Mutations in a minibinder against a helix-turn-helix protein

The target is the helix-turn-helix type 11 domain-containing protein from Fulvivirga.

Target sequence: MKGSKYLERIERTDRLIRKRRAGKAEDIAKRLGISKRSVFNMLRAMKEDFNAPIVFDRRLNTYRYTTEGSVVMTFVKDQDIKTLMSPCV

Starting binder: MSPLERFVEELARRVRRVAEETFEKVVGLDDDMFEYTIGRAAFREAKRLARHASEPTKRLARLIVVPMLRTLFDELYKERDELRAQ

Modelled complex:
């Protein structure tokens, strides 16, 4: 069954950043098995769409959040989503 | 229907519409760019709908786009697979 790898990667990167284990973009790319370009795209989406306060800390040489928090991936039942996404006409 | 329910229903309609429109432009891209482009379009549309909404409603819009995208990606991958099988 194909799921969203994009959303899964955002969840994994959020955990790495919260634990200060993200490192540089190259380190994230290696861990996730994706290109550096994809990492920058993902970080941009996290900042702009999820409002995640990501910065690169030059002293620690890692991405981190400027404020404590996390990206929330809310659990919702599939049937509830189907109801919301089913525009009955 | 409550104003919140109306907002959620309109958000769902708009997110689906923009995802389907974007699908046609990105169906040939690799999975990474396929999902990224559709995802960015969905969040952009949600932001437009919530432009004048309260901050709590803006936050709600961002939160519920995620499960909407999961459903849409499942549907759009199936559609892409069907097109590729032709």
């Amino acid at each position: 069954m194909k799921g969203s790898k994009y959303l899964e990667r955002i969840e994994r990167t959020d955990r790495l950043i919260r634990k200060r284990r993200a490192g540089k973009a190259e380190d994230i790319a290696k861990r996730l098995g994706i290109s550096k370009r994809s990492v920058f795209n993902m970080l941009r989406a996290m900042k702009e769409d999820f409002n995640a306060p990501i910065v690169f800390d030059r002293r620690l040489n890692t991405y981190r959040y400027t404020t404590e928090g996390s990206v929330v991936m809310t659990f919702v039942k599939d049937q509830d989503i189907k109801t919301l996404m089913s525009p009955c006409v | 229907m409550s104003p919140l329910e109306r907002f959620v229903e309109e958000l769902a309609r708009r997110v689906r519409r923009v995802a389907e429109e974007t699908f046609e432009k990105v169906v040939g891209l690799d999975d990474d760019m396929f999902e990224y482009t559709i995802g960015r379009a969905a969040f952009r549309e949600a932001k437009r709908l919530a432009r004048h909404a309260s901050e709590p409603t803006k936050r709600l819009a961002r939160l519920i786009v995620v499960p909407m995208l999961r459903t849409l990606f499942d549907e759009l991958y199936k559609e892409r697979d069907e097109l590729r099988a032709q």

Every complex described here is a computed model, and every outcome a prediction rather than a measurement.

The first mutant, P67V with M68L, is a poorer predicted binder than the starting design, which remains the incumbent. On binder helix 3, Val67 keeps the proline's contact with target Val76 and adds Ile81, while Leu68 newly reaches target Leu84 and Met85. However, the binder lets go of target Val72 and Met73, so the new packing may come at the expense of the old.

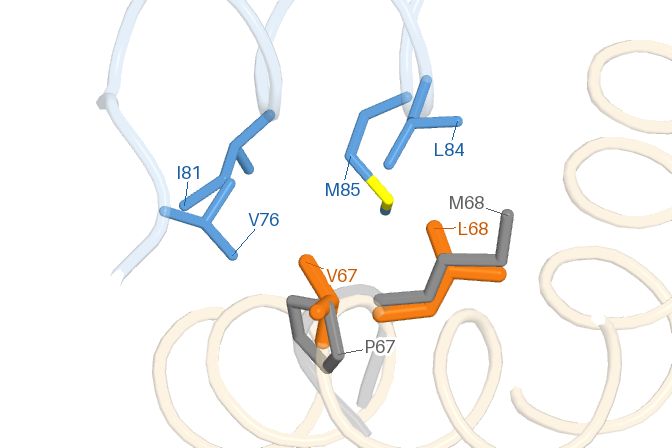
P67V and M68L beside target Val76, Ile81, Leu84 and Met85, with old side chains gray, new ones orange and target residues blue. These views use one predicted model apiece and draw its polar contacts as dashes; a bond that most other predictions lack is treated as absent in the text.

T57V with D74P leaves predicted affinity about unchanged, and the incumbent stays. In helix 3, Val57 finds target Met85, and Pro74 rests on target Met1 where the aspartate only grazed Lys2 and Gly3. Binder Asp31 also pairs with target Lys2, but these additions bring no net benefit.

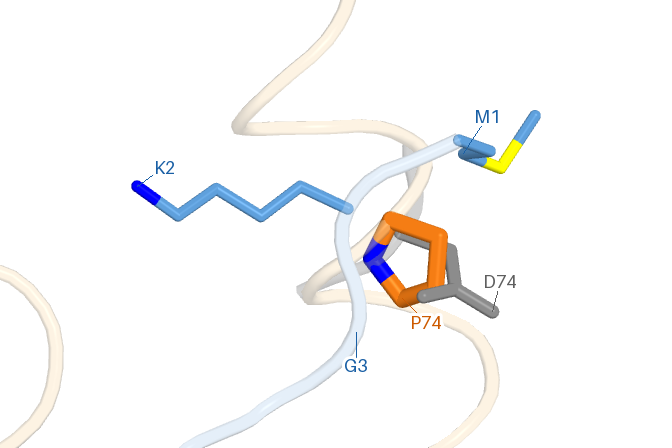
D74P near target Met1, Lys2 and Gly3, with the old binder laid onto the new pose.

P67S with Y77M is superior by the score and becomes the incumbent. Both positions actually give up contact: Ser67 merely brushes target Phe75 and Val76, and Met77 loses the tyrosine's packing against target Lys2. Binder Leu60, meanwhile, gains target Ile81. Removing a proline from within helix 3 may let it settle better, though the two mutations cannot be separated.

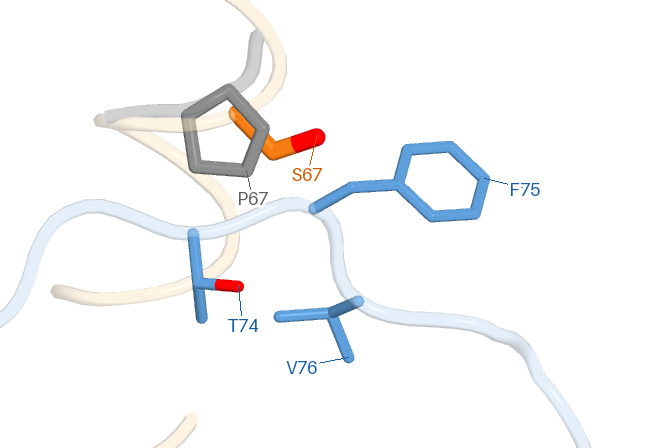
P67S near target Thr74, Phe75 and Val76, with the old binder superimposed on the new pose.

Y36L with P56R is expected to reduce affinity sharply. Leu36, on binder helix 2, still lies against target Tyr6 and Asn41 but cannot make the tyrosine's hydrogen bond to Arg44. In helix 3, Arg56 loses the proline's packing on target Met85. The salt bridge from binder Lys47 to target Asp49 goes too, leaving several possible causes.

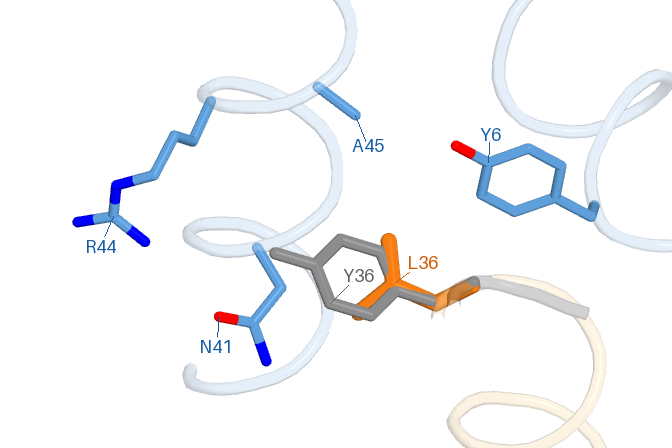
Y36L among target Tyr6, Asn41, Arg44 and Ala45.

Combining Y36M with S67Q gives a poorer predicted binder. Methionine likewise keeps target Tyr6 and Asn41 without bonding to Arg44, and binder Lys47 again loses its salt bridge. Gln67 reaches further than serine, hydrogen-bonding to the backbone of target Thr74 and touching Phe75, but this evidently does not compensate.

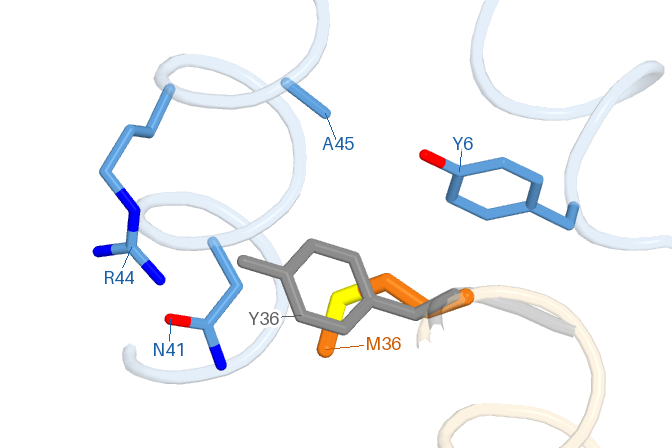
Y36M with target Tyr6, Asn41, Arg44 and Ala45.

Y36L returns with R70Q, and the mutant is far inferior by the score. Gln70, in helix 3, settles against target Leu7, which the arginine hardly reached, while the bond to target Arg44 and binder Lys47's bridge disappear again. Two large setbacks with different partners point toward the shared leucine.

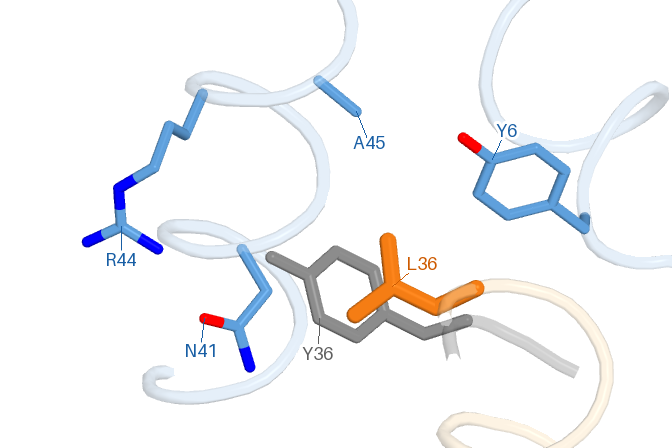
Y36L beside target Tyr6, Asn41, Arg44 and Ala45.

D32H with V66F is a much poorer predicted binder. On helix 2, His32 trades the aspartate's salt bridge to target Arg9 and hydrogen bond to Ser38 for packing on Tyr6 and Ser38. On helix 3, Phe66 adds target Leu7 to the valine's Phe50 and Met73. Binder Glu35 and Lys47 also lose polar contacts. Lost charge pairing, added bulk or both could be responsible.

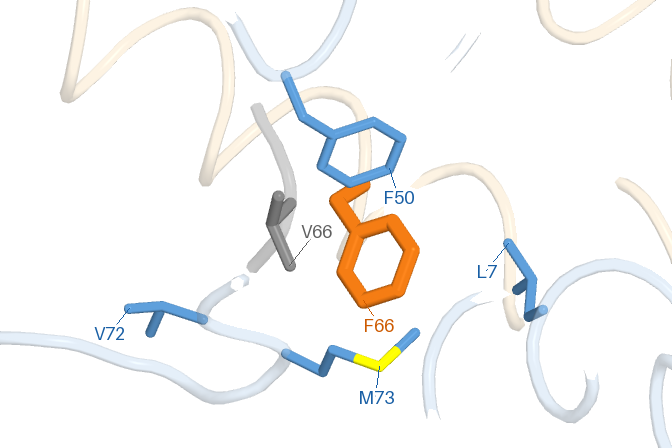
V66F among target Leu7, Phe50, Val72 and Met73.

L4H with M33I is level with the incumbent by the score and is not kept. His4, on helix 1, retains target Met85 and exchanges Ile81 for Lys82. Ile33 has no stable partner, where methionine only skimmed target Asn41. Both positions appear to allow some variation.

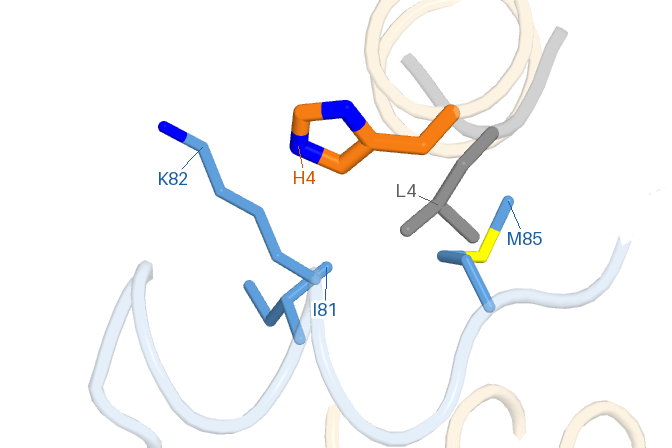
L4H near target Ile81, Lys82 and Met85.

Y36M paired with P56E is expected to reduce affinity. Met36 again preserves the packing but lacks the bond to target Arg44, and Glu56 scarcely meets target Met85, on which the proline rested. Binder Lys47 keeps its bridge this time, so losing that bridge cannot explain every setback involving position 36.

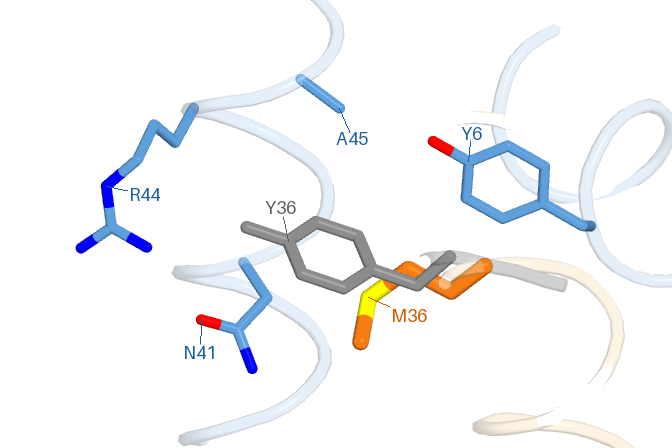
Y36M alongside target Tyr6, Asn41, Arg44 and Ala45.

A12R with F73L is a better predicted binder, and both mutations are carried forward. Arg12 extends from helix 1 to form a salt bridge with target Asp78, where alanine had no lasting contact. Leu73, on helix 3, keeps target Ser4 and Tyr6 but releases Leu7. Binder Val8 now meets target Ile81, and binder Asp74 and Met77 engage target Ser4. The new charge pair and a closer fit around the smaller leucine are both plausible contributors.

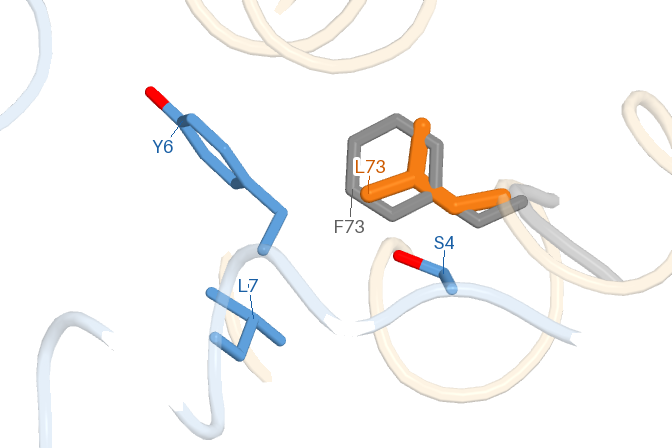
F73L beside target Ser4, Tyr6 and Leu7.

Y36H with the reversion L73F is far inferior by the score. Phe73 touches target Tyr6 but not Ser4, and binder Asp74 loses its bond to that serine's backbone. His36 retains target Tyr6 and Asn41. In this incumbent Tyr36 no longer bonds to target Arg44, so the contacts do not explain any cost of the histidine itself.

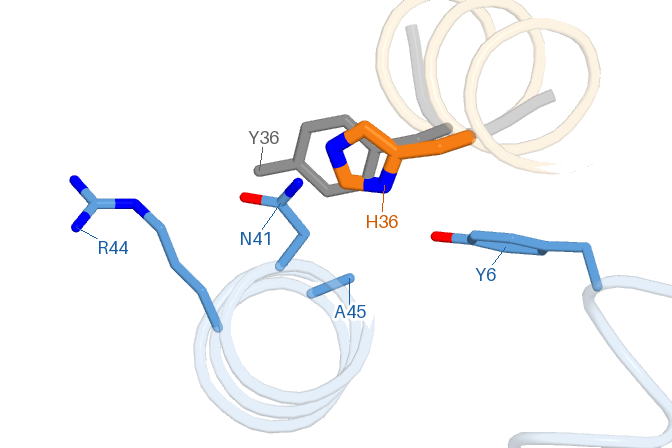
Y36H among target Tyr6, Asn41, Arg44 and Ala45.

D32E with G39A, both on helix 2, is expected to enhance affinity and becomes the incumbent. The longer Glu32 keeps the hydrogen bond to target Ser38 and packs against Ile34 and Ser38. The salt bridge with target Arg9 passes to binder Glu35, which gives up its bond to the backbone of target Tyr6. Ala39 sets a methyl group against that tyrosine, which glycine hardly touched, and may also steady the helix.

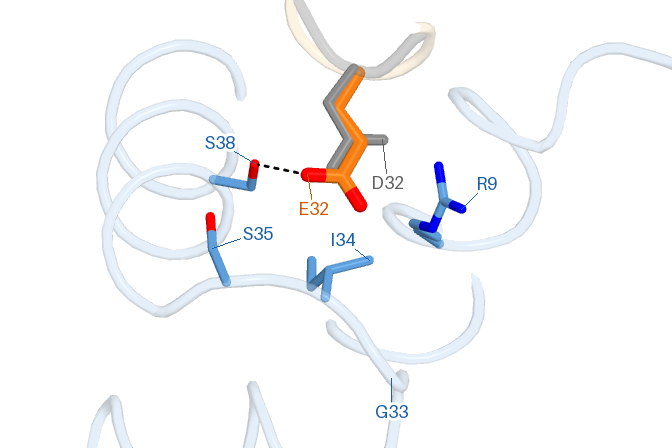
D32E near target Arg9, Gly33, Ile34, Ser35 and Ser38.

E32Q with L60H makes little difference to predicted affinity, so the incumbent stands. Gln32 packs like the glutamate but drops the hydrogen bond to target Ser38. His60, on helix 3, holds target Ile81 while losing Leu84 and Met85. Charge at position 32 may be dispensable now that binder Glu35 pairs with target Arg9.

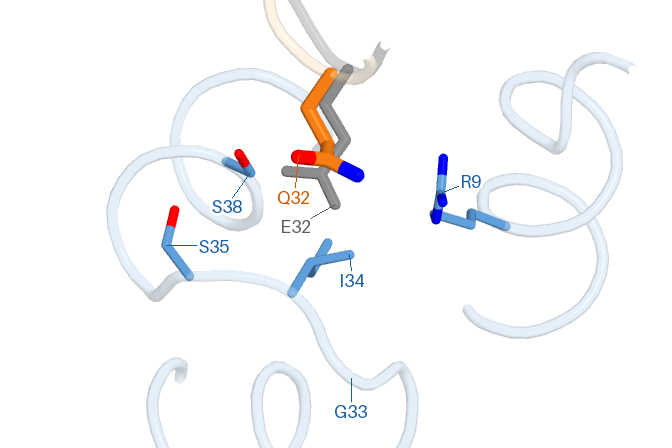
E32Q beside target Arg9, Gly33, Ile34, Ser35 and Ser38.

S67W with R70Y yields a poorer predicted binder. Trp67 lies on target Phe75, which serine only brushed, and Tyr70 adds target Leu7 while preserving the arginine's packing and backbone bond at Met73. Yet binder Leu4 and Val8 leave target Ile81, and binder Arg12 parts from target Asp78. The large rings may shift the binder enough to loosen helix 1's hold.

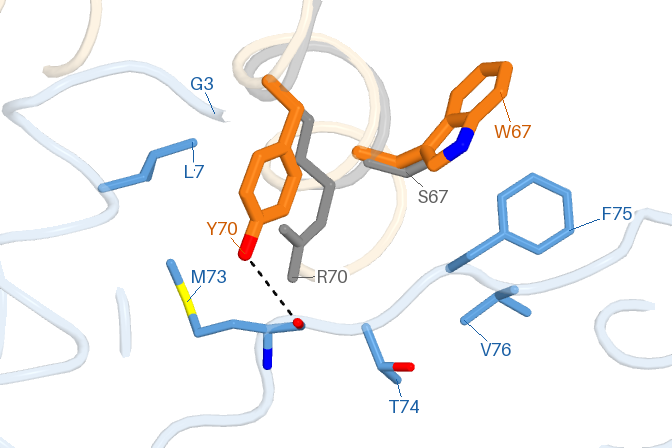
R70Y and S67W with target Gly3, Leu7, Met73, Thr74, Phe75 and Val76.

E32W with Y36W is inferior by the score. Trp32 spreads over target Tyr6, Arg9, Ser38 and Met42 without the glutamate's hydrogen bond, while Trp36 keeps the tyrosine's packing and bonds to the backbone of target Asn41. Binder Glu35 loses its bridge to target Arg9, and binder Arg70 its bond to target Met73. Extra aromatic surface seems a poor exchange for these polar links.

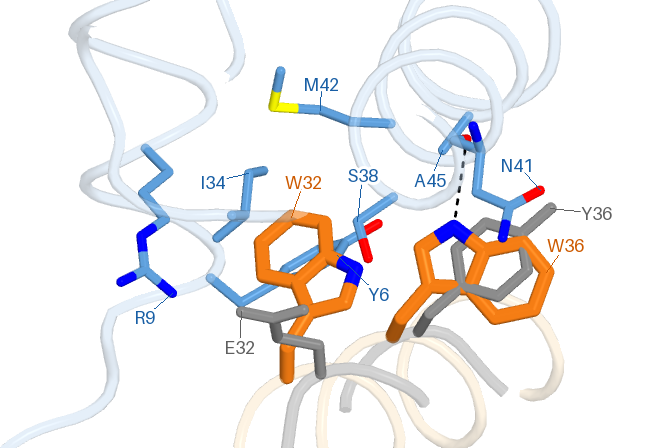
E32W and Y36W among target Tyr6, Arg9, Ile34, Ser38, Asn41, Met42 and Ala45.

T57V with L63H is about equal by the score and is not adopted. Val57 makes no lasting contact, where threonine grazed target Met85. Further along helix 3, His63 lies against target Thr74 and Val76 instead of the leucine's Val72, apparently an even trade.

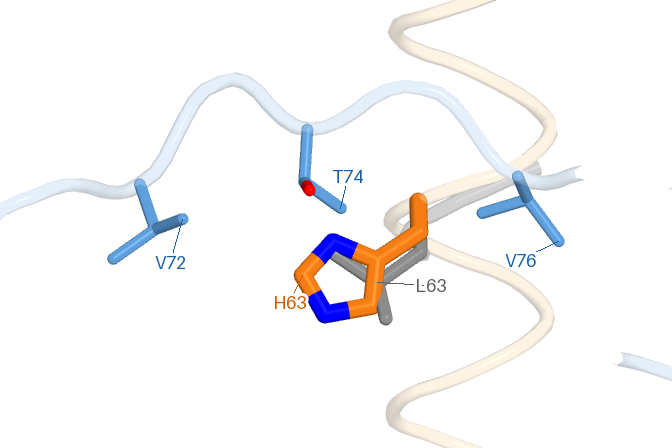
L63H near target Val72, Thr74 and Val76.

The best design overall carries A12R, D32E, G39A, P67S, F73L and Y77M, and is a far better predicted binder than the start, with a confidently modeled interface.

Final binder: MSPLERFVEELRRRVRRVAEETFEKVVGLDDEMFEYTIARAAFREAKRLARHASEPTKRLARLIVVSMLRTLLDELMKERDELRAQ

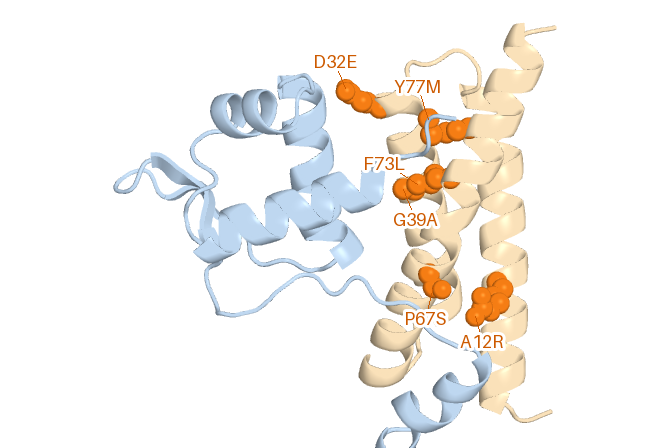
The whole final complex, with the target pale blue, the binder pale orange and side chains that differ from the start as orange spheres.

On binder helix 2, the predictions favor tyrosine at 36, against target Tyr6 and Asn41. Every mutant replacing it fared worse, although each carried a second mutation. They also favor an acid paired with target Arg9, here Glu35, a long polar side chain at 32 beside target Ile34 and Ser38, and alanine at 39. Binder Arg40 and Lys47 complement target Glu48 and Asp49, and binder Phe43 covers target Phe50, though these positions were never varied.

On helix 3, the favored arrangement has moderately sized hydrophobic residues, with Val66 on target Phe50 and Met73 and Leu73 on target Ser4 and Tyr6, plus a small serine at 67. Binder Leu4, Val8 and Leu60 cover the patch around target Ile81 and Met85, flanked by binder Arg12 pairing with target Asp78. Since the mutations came in pairs, these individual preferences remain inferences. The predictions argue against replacing Tyr36 or placing bulky rings at 32, 66, 67 and 70, where added packing came with the loss of existing salt bridges.